User: The target is the Rho termination factor N-terminal domain-containing protein from Staphylococcus.

Target sequence: MTLYKVEVQFLDGQDDNHLYKIGDIYPRVGIKPTQKRIEELSSDNNRRNVVAISKLDLNKLKLSELRELAEQRGIDDVSTRKKVDLIEALEGAK

Starting antibody Fv, with each chain numbered sequentially: VH: EVQLVQSGAEVKKPGESLKISCKGSGYDFELWAIGWVRQMPGKGLEWMGMIDPDIDKTYYSEKFKVQVTISADKSISTAYLQWSSLKASDTAMYYCARADVLLSGEIDYWGQGTLVTVSS VL: DIVMTQTPLSLSVTPGQPASISCRSSQSLTFGDGLNVLHWYLQKPGQSPQLLIYENSKLESGVPDRFSGSGSGTDFTLKISRVEAEDVGVYYCMQSLRRPKTFGQGTKVEIK

Computed backbone of the complex, before any changes:
């Protein structure tokens, strides 16, 4: 599953107006967006001509950032895992 | 240019069914919700519900949930508002409107309205 | 449902004079980093409603800058700095933060 960083604040009308703030992770746990929705949010092809989300490159995150992200997404033992293990767990999560 | 073109005025009798339409053009129909708004004669605006064509999901105001059916056919960029059994109290102007699902949910473009008259 | 209350319900204005319309919500419409999820519409006689102001303070394209919105939380105001004959109609505030979307009762603006 690909994760995205939120680049501009938006209300997700497909997720009961859930507020995404800059720096949040898209999608939030439990949401499965359509590919068309991801393309809309990832492009400037919208009313405001803004890119709302960008692909999160897990390999560029610091270990502390990966642990925080993994904990937020329900991965256990985050303090004892190595960077590569956290990335594998995050990529395997649904 | 974004346009929402609604079907023409209707004169119906109580108990009849009706399906009115709203065709969107000038934008990617699937990227926007279509809402329906009722205006009773001499009254204000009431939000009835909407459909998000991307996920084929419909949301209703509780007042209208069992009164109408909202649907869309994205292959022809058209949304619908439908009654199975009209009542005289359904006499009103009905607008379709495009609603944002990305930012703040404002309604930015409105159809011209469809006047529905239900009388015996 | 979020109740939207407009005051006044009717306003008679001399051409060229300012006008002010209040909209009060039963719940705060301010979220995130100050996003105000409150919009203003004008329905001119015999016409469909049209968007004037979105997110409280942002003018829709083609709307004259004599229109402005202000406020936050539960209290919002639409101002027209100089009312013109073309501004006649019914003004509605609308919230889209919580489903169902809800409108105020409308404020009828007339020229006297």
């Amino acid at each position: 599953m690909t994760l995205y960083k939120v680049e501009v604040q938006f209300l997700d009308g497909q997720d009961d107006n859930h507020l995404y703030k800059i720096g949040d992770i898209y999608p939030r746990v439990g949401i499965k967006p359509t590919q068309k929705r991801i393309e809309e949010l990832s492009s400037d092809n919208n009313r405001r001509n803004v890119v709302a989300i960008s692909k999160l490159d897990l390999n560029k995150l610091k270990l502390s950032e990966l642990r925080e992200l993994a904990e937020q997404r329900g991965i256990d033992d985050v303090s004892t895992r190595k960077k590569v293990d956290l990335i594998e767990a995050l990529e395997g999560a649904k | 240019e974004v346009q929402l073109v609604q079907s023409g005025a209707e004169v119906k009798k109580p108990g009849e069914s009706l399906k009115i339409s709203c065709k969107g053009s000038g934008y990617d129909f699937e990227l926007w919700a279509i809402g329906w708004v009722r205006q009773m004669p001499g009254k204000g605006l009431e939000w009835m519900g909407m459909i998000d064509p991307d996920i084929d999901k419909t949301y209703y105001s509780e007042k209208f949930k069992v009164q109408v059916t909202i649907s869309a056919d994205k292959s022809i960029s058209t949304a619908y508002l439908q009654w199975s059994s009209l009542k005289a109290s359904d006499t009103a102007m009905y607008y379709c409107a495009r609603a944002d699902v990305l930012l703040s949910g404002e309604i930015d473009y409105w159809g011209q309205g469809t006047l529905v008259t239900v009388s015996s | 449902d979020i109740v939207m209350t407009q005051t006044p319900l009717s306003l008679s204005v001399t051409p060229g004079q300012p006008a002010s319309i209040s909209c009060r919500s039963s719940q705060s419409l301010t979220f995130g980093d100050g996003l105000n999820v409150l919009h203003w519409y004008l329905q001119k006689p015999g016409q469909s409603p049209q968007l004037l102001i979105y997110e409280n303070s942002k003018l829709e394209s083609g709307v004259p800058d004599r229109f402005s919105g202000s406020g936050s939380g539960t209290d919002f105001t639409l101002k027209i700095s100089r009312v013109e004959a073309e501004d006649v109609g019914v003004y509605y505030c609308m919230q889209s933060l919580r489903r169902p979307k809800t409108f105020g009762q409308g404020t009828k603006v007339e020229i006297k």

Advisor: All structures and effects on binding described here are computed predictions, not laboratory measurements.

User: What does light D33R do?

Advisor: Light D33 lies in CDR-L1, and its contacts are unknown because the model cannot reliably place the starting antibody on the target. The variant scores about level with the start. Its placement is also uncertain, so the charge reversal has no structural reading. The start remains the parent sequence, the best design so far and the base for further mutations.

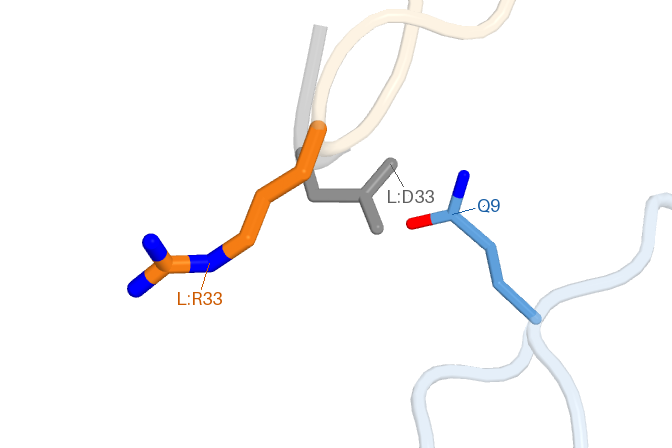
Light D33R near target Q9, with the old side chain in gray, the new one in orange and target residues in blue. In every panel, a dashed line is a polar contact in that particular model; the discussion ignores those that don't recur across predictions.

User: What about heavy L102V?

Advisor: This shortens a CDR-H3 leucine whose contacts are likewise unknown. The variant is predicted to bind better and becomes the parent sequence. The antibody now takes a definite position, with heavy V102 against target R37 and L41. The compact valine may fit that patch more easily while still offering a hydrophobic surface.

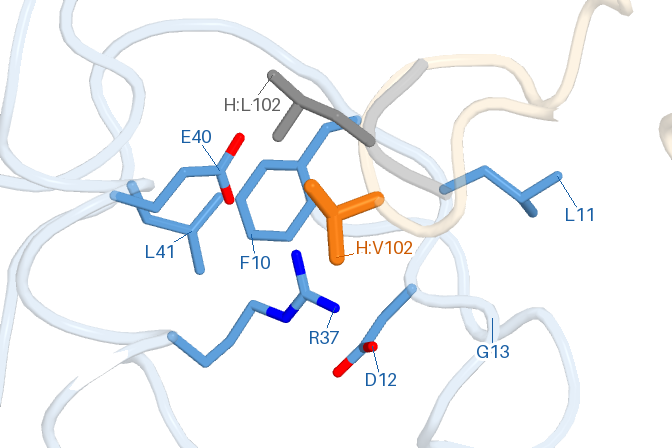
Heavy L102V among target F10, L11, R37, E40 and L41.

User: How does heavy L31W + heavy D108L + light Y54Q + light E55K fare?

Advisor: Heavy L31 in CDR-H1 rests on target K36 and E40 and has a backbone hydrogen bond with R37. Heavy D108 and light E55 form salt bridges with target R47 and R48, respectively, while light Y54 grazes both arginines. The modelled interaction gets much weaker, and the parent sequence stays. No reliable complex emerges. Removing two acids that face arginines is a plausible cause, though the four mutations cannot be judged separately.

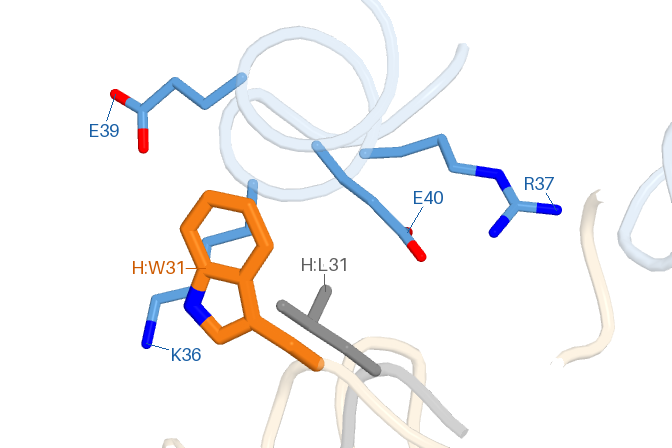
Heavy L31W beside target K36, R37, E39 and E40.

User: And heavy D54R + heavy D108K + light F31E + light E55D?

Advisor: Heavy D54 in CDR-H2 hydrogen bonds to target Q14 and T34 and forms a salt bridge with R37. Light F31 lies against target L19, and heavy D108 and light E55 pair with target R47 and R48. This variant scores far below the parent sequence and is dropped. The model cannot settle on a placement, perhaps because two new positive charges would face target arginines.

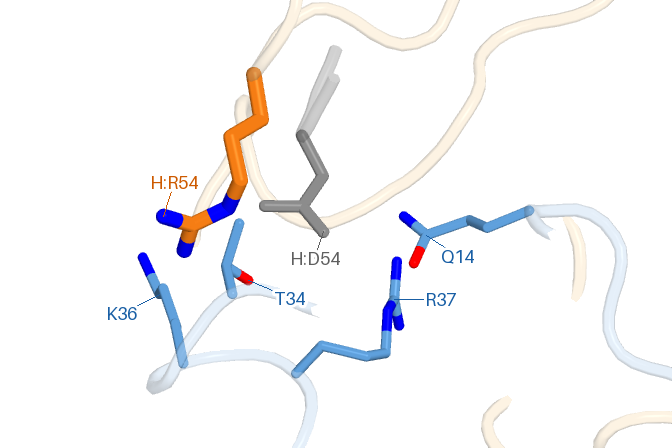
Heavy D54R, overlaid on the parent sequence's pose, with target Q14, T34, K36 and R37.

User: What happens with heavy L103F?

Advisor: Heavy L103 in CDR-H3 contacts target R48 and shares a backbone hydrogen bond with target L11. The modelled interaction gets much stronger, making this the parent sequence. Heavy F103 keeps that bond and nestles among target F10, L41, N46, R47, R48 and A52. The ring probably fills a pocket that leucine only partly occupies, lined by hydrophobic residues and arginine side chains. Heavy L31, D100 and V101 also gain contacts with target R37, R47 and Q14, respectively.

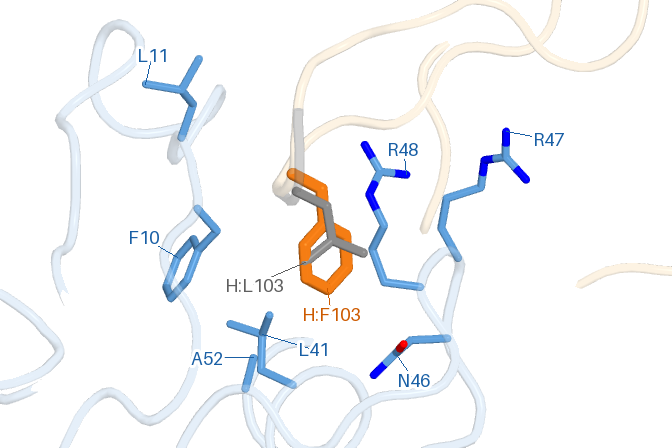
Heavy L103F with target F10, L11, L41, N46, R47, R48 and A52.

User: What comes of heavy D28E + heavy W32K + heavy D100N + heavy V102P?

Advisor: Heavy D28 forms a salt bridge with target K36, heavy W32 and D100 lean on target R47, and heavy V102 touches target R37 and L41. The combination is predicted to impair binding severely and is not kept. Heavy E28 retains its bridge and heavy K32 adds one to target E40, but heavy P102 loses target L41 and heavy F103 loses target R47. Proline may distort CDR-H3, although the other mutations could share the blame.

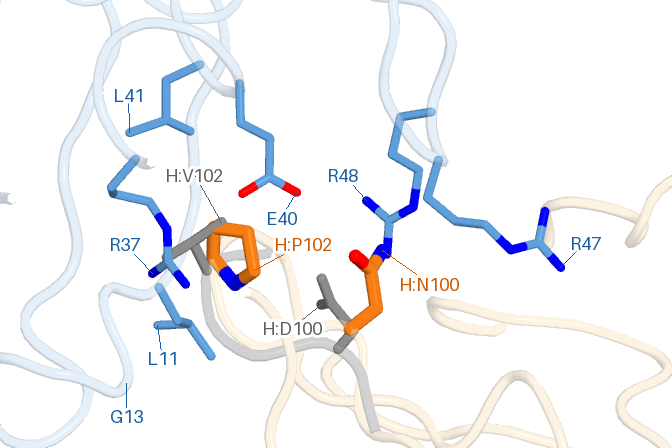
Heavy V102P + heavy D100N near target R37, L41, R47 and R48.

User: How about heavy A99S + heavy D100T + heavy V101I + light F31K?

Advisor: In CDR-H3, heavy A99 has no lasting target contact, heavy D100 touches target R47, and heavy V101 lies on target G13 and Q14, bonding backbone to backbone with G13. Light F31 contacts target L11 and L19. By the model, this variant is more likely to bind, and all four mutations enter the parent sequence.

Heavy I101 keeps the valine's contacts and also reaches target R37, heavy T100 stays on target R47, and heavy S99 still has no partner. Light K31 only brushes target Q9 and L19. Meanwhile, heavy V102 loses target R37, and heavy F103 loses target F10 and A52. Isoleucine's extra reach may help, but these mixed changes single out no mutation.

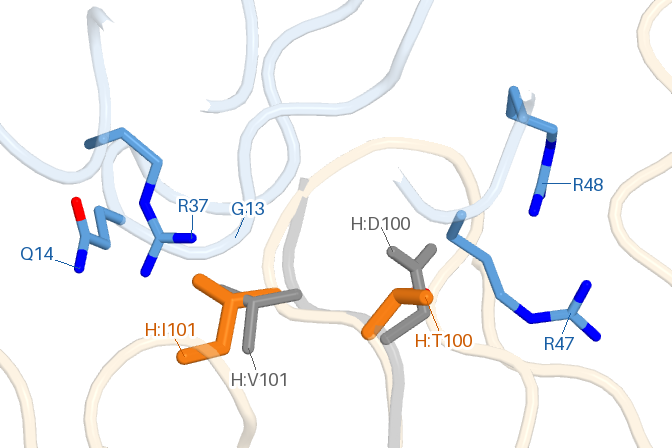
Heavy V101I + heavy D100T with target G13, Q14, R37, R47 and R48.

User: What is the effect of light G34A?

Advisor: Light G34 in CDR-L1 only skims target Q9. Predicted binding is essentially unchanged, so the parent sequence keeps glycine. Alanine makes the same faint contact, suggesting that its methyl group finds little to rest against.

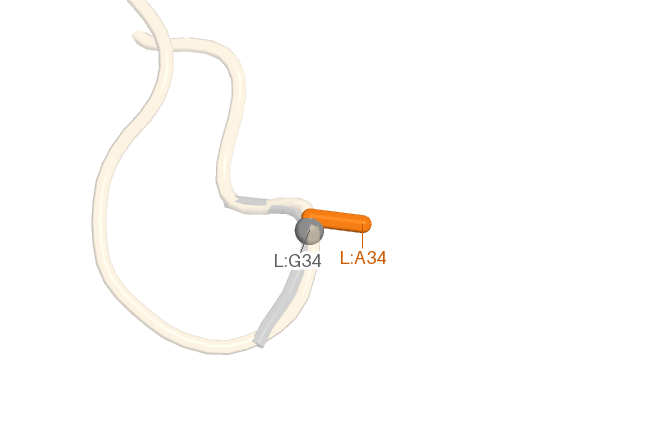
Light G34A, with no target residue close enough to draw.

User: And heavy D54E + heavy V102A + light K31D + light Y54R?

Advisor: Heavy D54 engages target Q14, T34 and R37, and heavy V102 sits on target L41. Light K31 grazes target Q9 and L19, while the framework residue light Y54 now rests on target R48. The variant is predicted to bind far worse and is set aside. Heavy E54 preserves its contacts and light D31 meets target L19, but heavy A102 makes only glancing contacts and light R54 brings positive charge near target R47 and R48. Repulsion and poorer hydrophobic packing may both contribute.

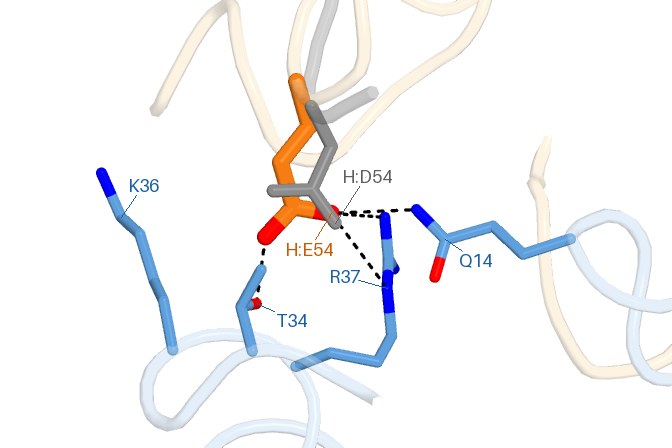
Heavy D54E beside target Q14, T34, K36 and R37.

User: What does heavy D54N do alone?

Advisor: The aspartate has hydrogen bonds to target Q14 and T34 and a salt bridge to R37. The variant scores about the same as the parent sequence, which is retained. Asparagine keeps both hydrogen bonds without the bridge, so a negative charge here appears dispensable.

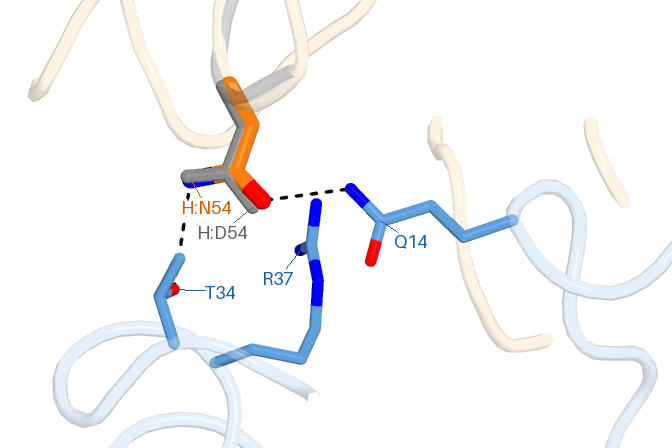
Heavy D54N with target Q14, T34 and R37.

User: How does heavy W32Y compare?

Advisor: Heavy W32 in CDR-H1 lies against target R47. The modelled interaction holds roughly steady, and tryptophan stays. Tyrosine scarcely reaches that arginine, heavy E106 loses its salt bridge to it, and heavy L31 no longer packs against target R37. The contacts do not explain why these losses cost so little.

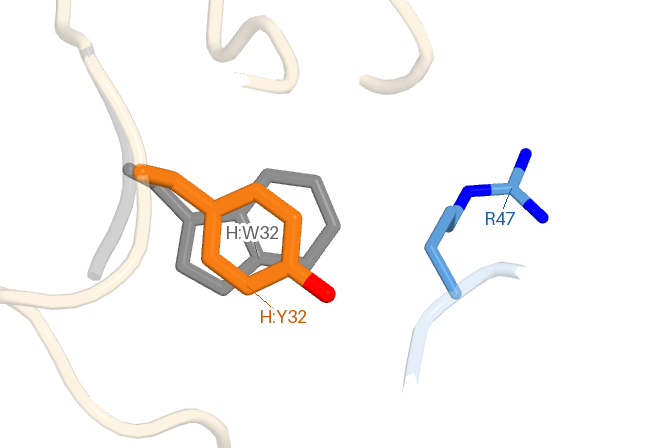
Heavy W32Y next to target R47.

User: What about light R99H?

Advisor: Light R99 in CDR-L3 forms a salt bridge with target D16. The variant is about as likely to bind, by the model, and is not adopted. Histidine has no persistent target contact, while light S96 gains a backbone hydrogen bond with target N17. Either that compensates or the bridge adds little.

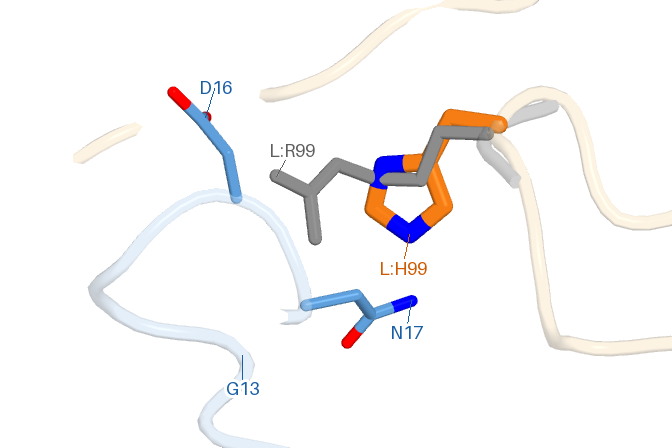
Light R99H near target G13, D16 and N17.

User: What follows from heavy D108R?

Advisor: Heavy D108 in CDR-H3 pairs with target R47. This single mutation is predicted to impair binding greatly, so aspartate stays. The antibody no longer has a dependable placement, probably because a salt bridge gives way to repulsion between arginines. That fits the combinations containing heavy D108L or D108K, which also remove the acid.

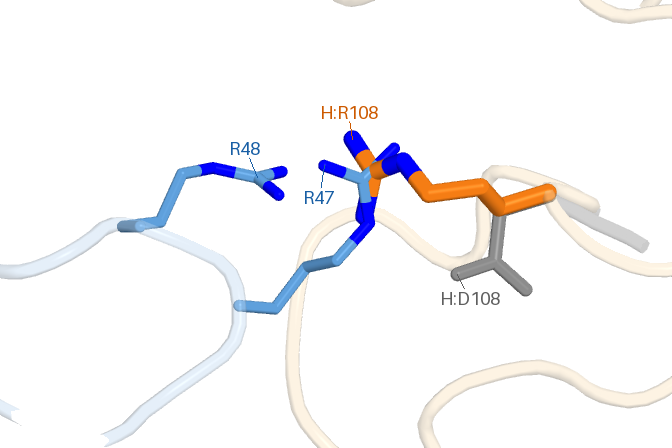
Heavy D108R, overlaid on the parent sequence's pose, with target R47 and R48.

User: And light E55Q?

Advisor: Light E55 in CDR-L2 makes a salt bridge with target R48. The variant scores far below the parent sequence and is discarded. Its complex is too uncertain to show contacts. Since glutamine is nearly the same size as glutamate and can still hydrogen bond, the missing charge is the likely cause.

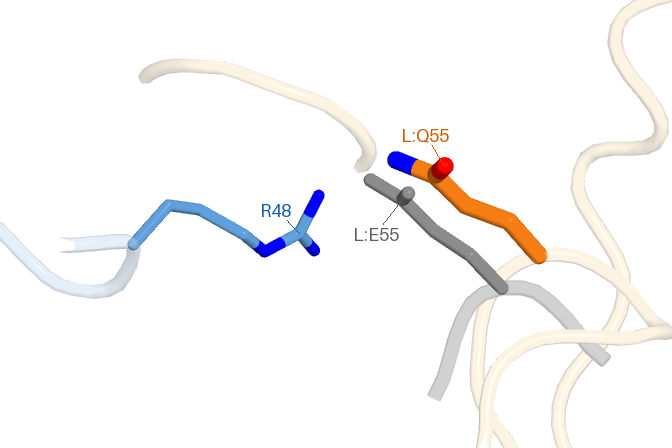
Light E55Q beside target R48.

User: How does light D33E fare?

Advisor: In the current parent sequence, light D33 has a backbone hydrogen bond with target Q9. Predicted binding hardly moves, and the mutation is not carried forward. Glutamate keeps the bond, which seems indifferent to side chain length.

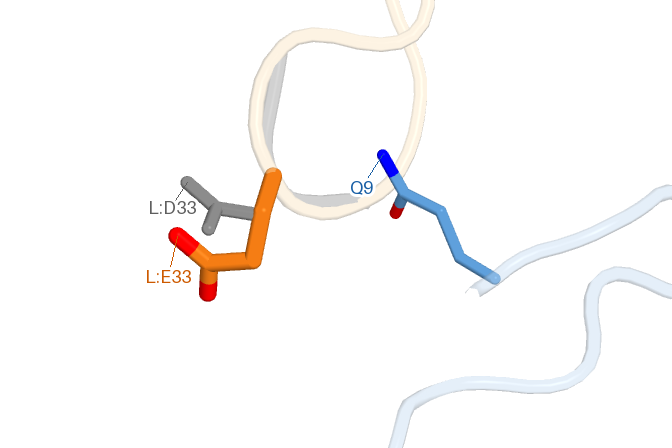
Light D33E near target Q9.

User: What happens with heavy I101T + heavy F103W + light D33N + light V37A?

Advisor: Heavy I101 and F103 bond to the backbone of target G13 and L11, with the isoleucine also on target Q14 and R37 and the ring among target L41, N46, R47 and R48. Light D33 bonds to target Q9, and light V37 touches target L11. By the model, the variant is far less likely to bind, leaving the parent sequence in place. No trustworthy arrangement appears. Tryptophan may overfill the pocket while threonine and alanine remove hydrophobic surface, but these effects are not isolated.

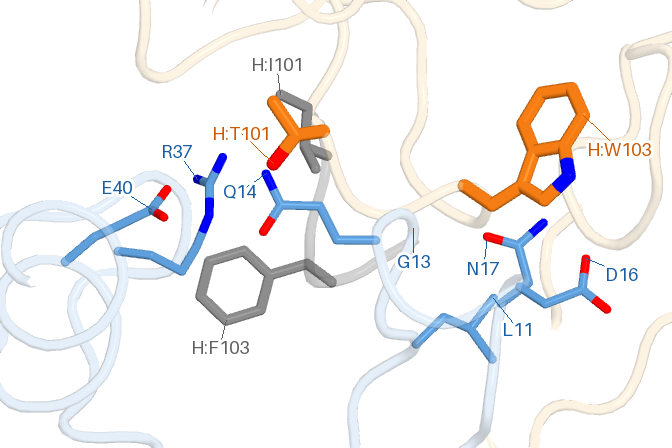
Heavy F103W + heavy I101T, overlaid on the parent sequence's pose, with target L11, G13, Q14 and R37.

User: What about heavy D52Y + heavy Y59W + heavy I101P + heavy F103Y?

Advisor: In CDR-H2, heavy D52 hydrogen bonds to target Q14 and heavy Y59 brushes target G13. Heavy I101 and F103 hold the target backbone at G13 and L11. The modelled interaction gets far weaker, and the parent sequence stands. The antibody shifts position, with heavy P101 just grazing target L11 and the other three new residues making no stable contact. Proline lacks a backbone NH and tyrosine adds a hydroxyl to the ring, so either could unseat CDR-H3, though the bulkier CDR-H2 may matter too.

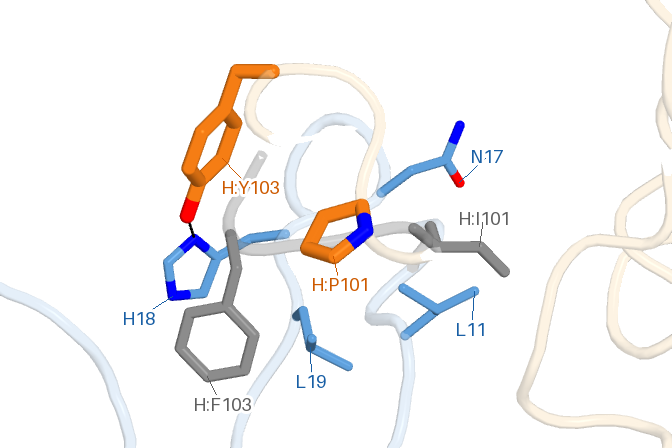
Heavy F103Y + heavy I101P, with the earlier antibody overlaid on the variant's pose, near target L11, N17, H18 and L19.

User: What does light L97T do?

Advisor: Light L97 in CDR-L3 has a backbone hydrogen bond with target N17. The variant is predicted to bind about equally well, and leucine is retained. Threonine makes the same bond, suggesting that this contact does not need the larger side chain.

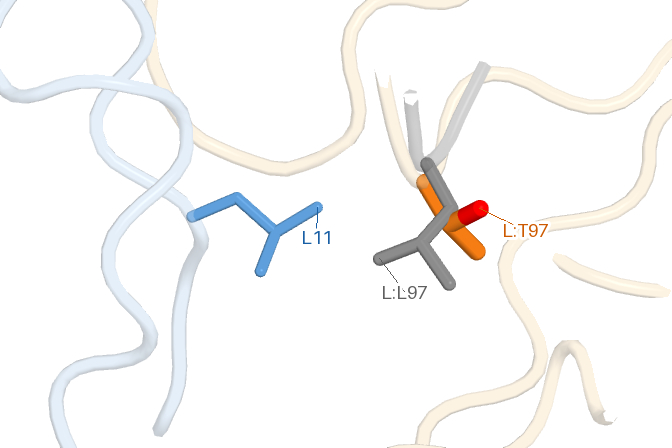
Light L97T near target L11.

User: Which design ranks highest overall?

Advisor: It carries heavy A99S + heavy D100T + heavy V101I + heavy L102V + heavy L103F + light F31K. It is predicted to bind far better than the start, with a confidently modelled interface.

Its sequence: VH: EVQLVQSGAEVKKPGESLKISCKGSGYDFELWAIGWVRQMPGKGLEWMGMIDPDIDKTYYSEKFKVQVTISADKSISTAYLQWSSLKASDTAMYYCARSTIVFSGEIDYWGQGTLVTVSS VL: DIVMTQTPLSLSVTPGQPASISCRSSQSLTKGDGLNVLHWYLQKPGQSPQLLIYENSKLESGVPDRFSGSGSGTDFTLKISRVEAEDVGVYYCMQSLRRPKTFGQGTKVEIK

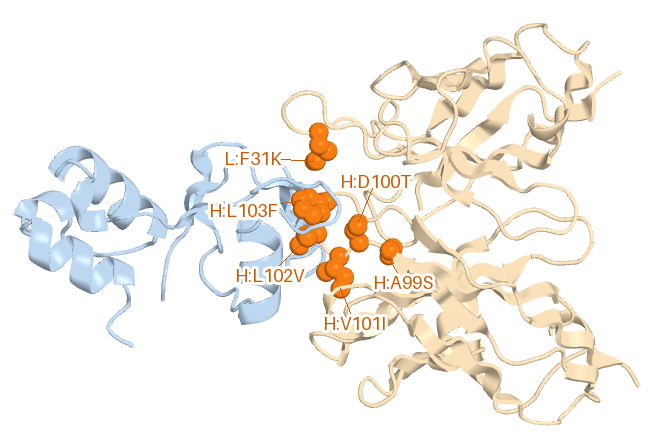
The whole complex, with the target in pale blue, the antibody in pale orange and side chains that differ from the start as orange spheres.

User: What does this target want from a binder?

Advisor: The predictions favor a hydrophobic CDR-H3 stretch that bonds to the backbone of target L11 and G13. Single mutations support a compact valine at heavy 102, against target L41, and especially phenylalanine at heavy 103, among target L41, N46, R47 and R48. Isoleucine at heavy 101 is supported only as part of a group.

They also favor acids facing target R47 and R48, most clearly heavy D108 and light E55, with heavy E106 and light E60 adding salt bridges. Not every bridge counts equally, since heavy D54N and light R99H each give one up at little predicted cost. Light 33, 34 and 97 also tolerate the substitutions tried.

The clearest things to avoid are reversing the charge at heavy 108 and neutralizing light 55. On the less direct evidence of combined mutations, the predictions also disfavor a positive charge at light 54, proline or less hydrophobic residues at heavy 101 and 102, and tryptophan or tyrosine at heavy 103.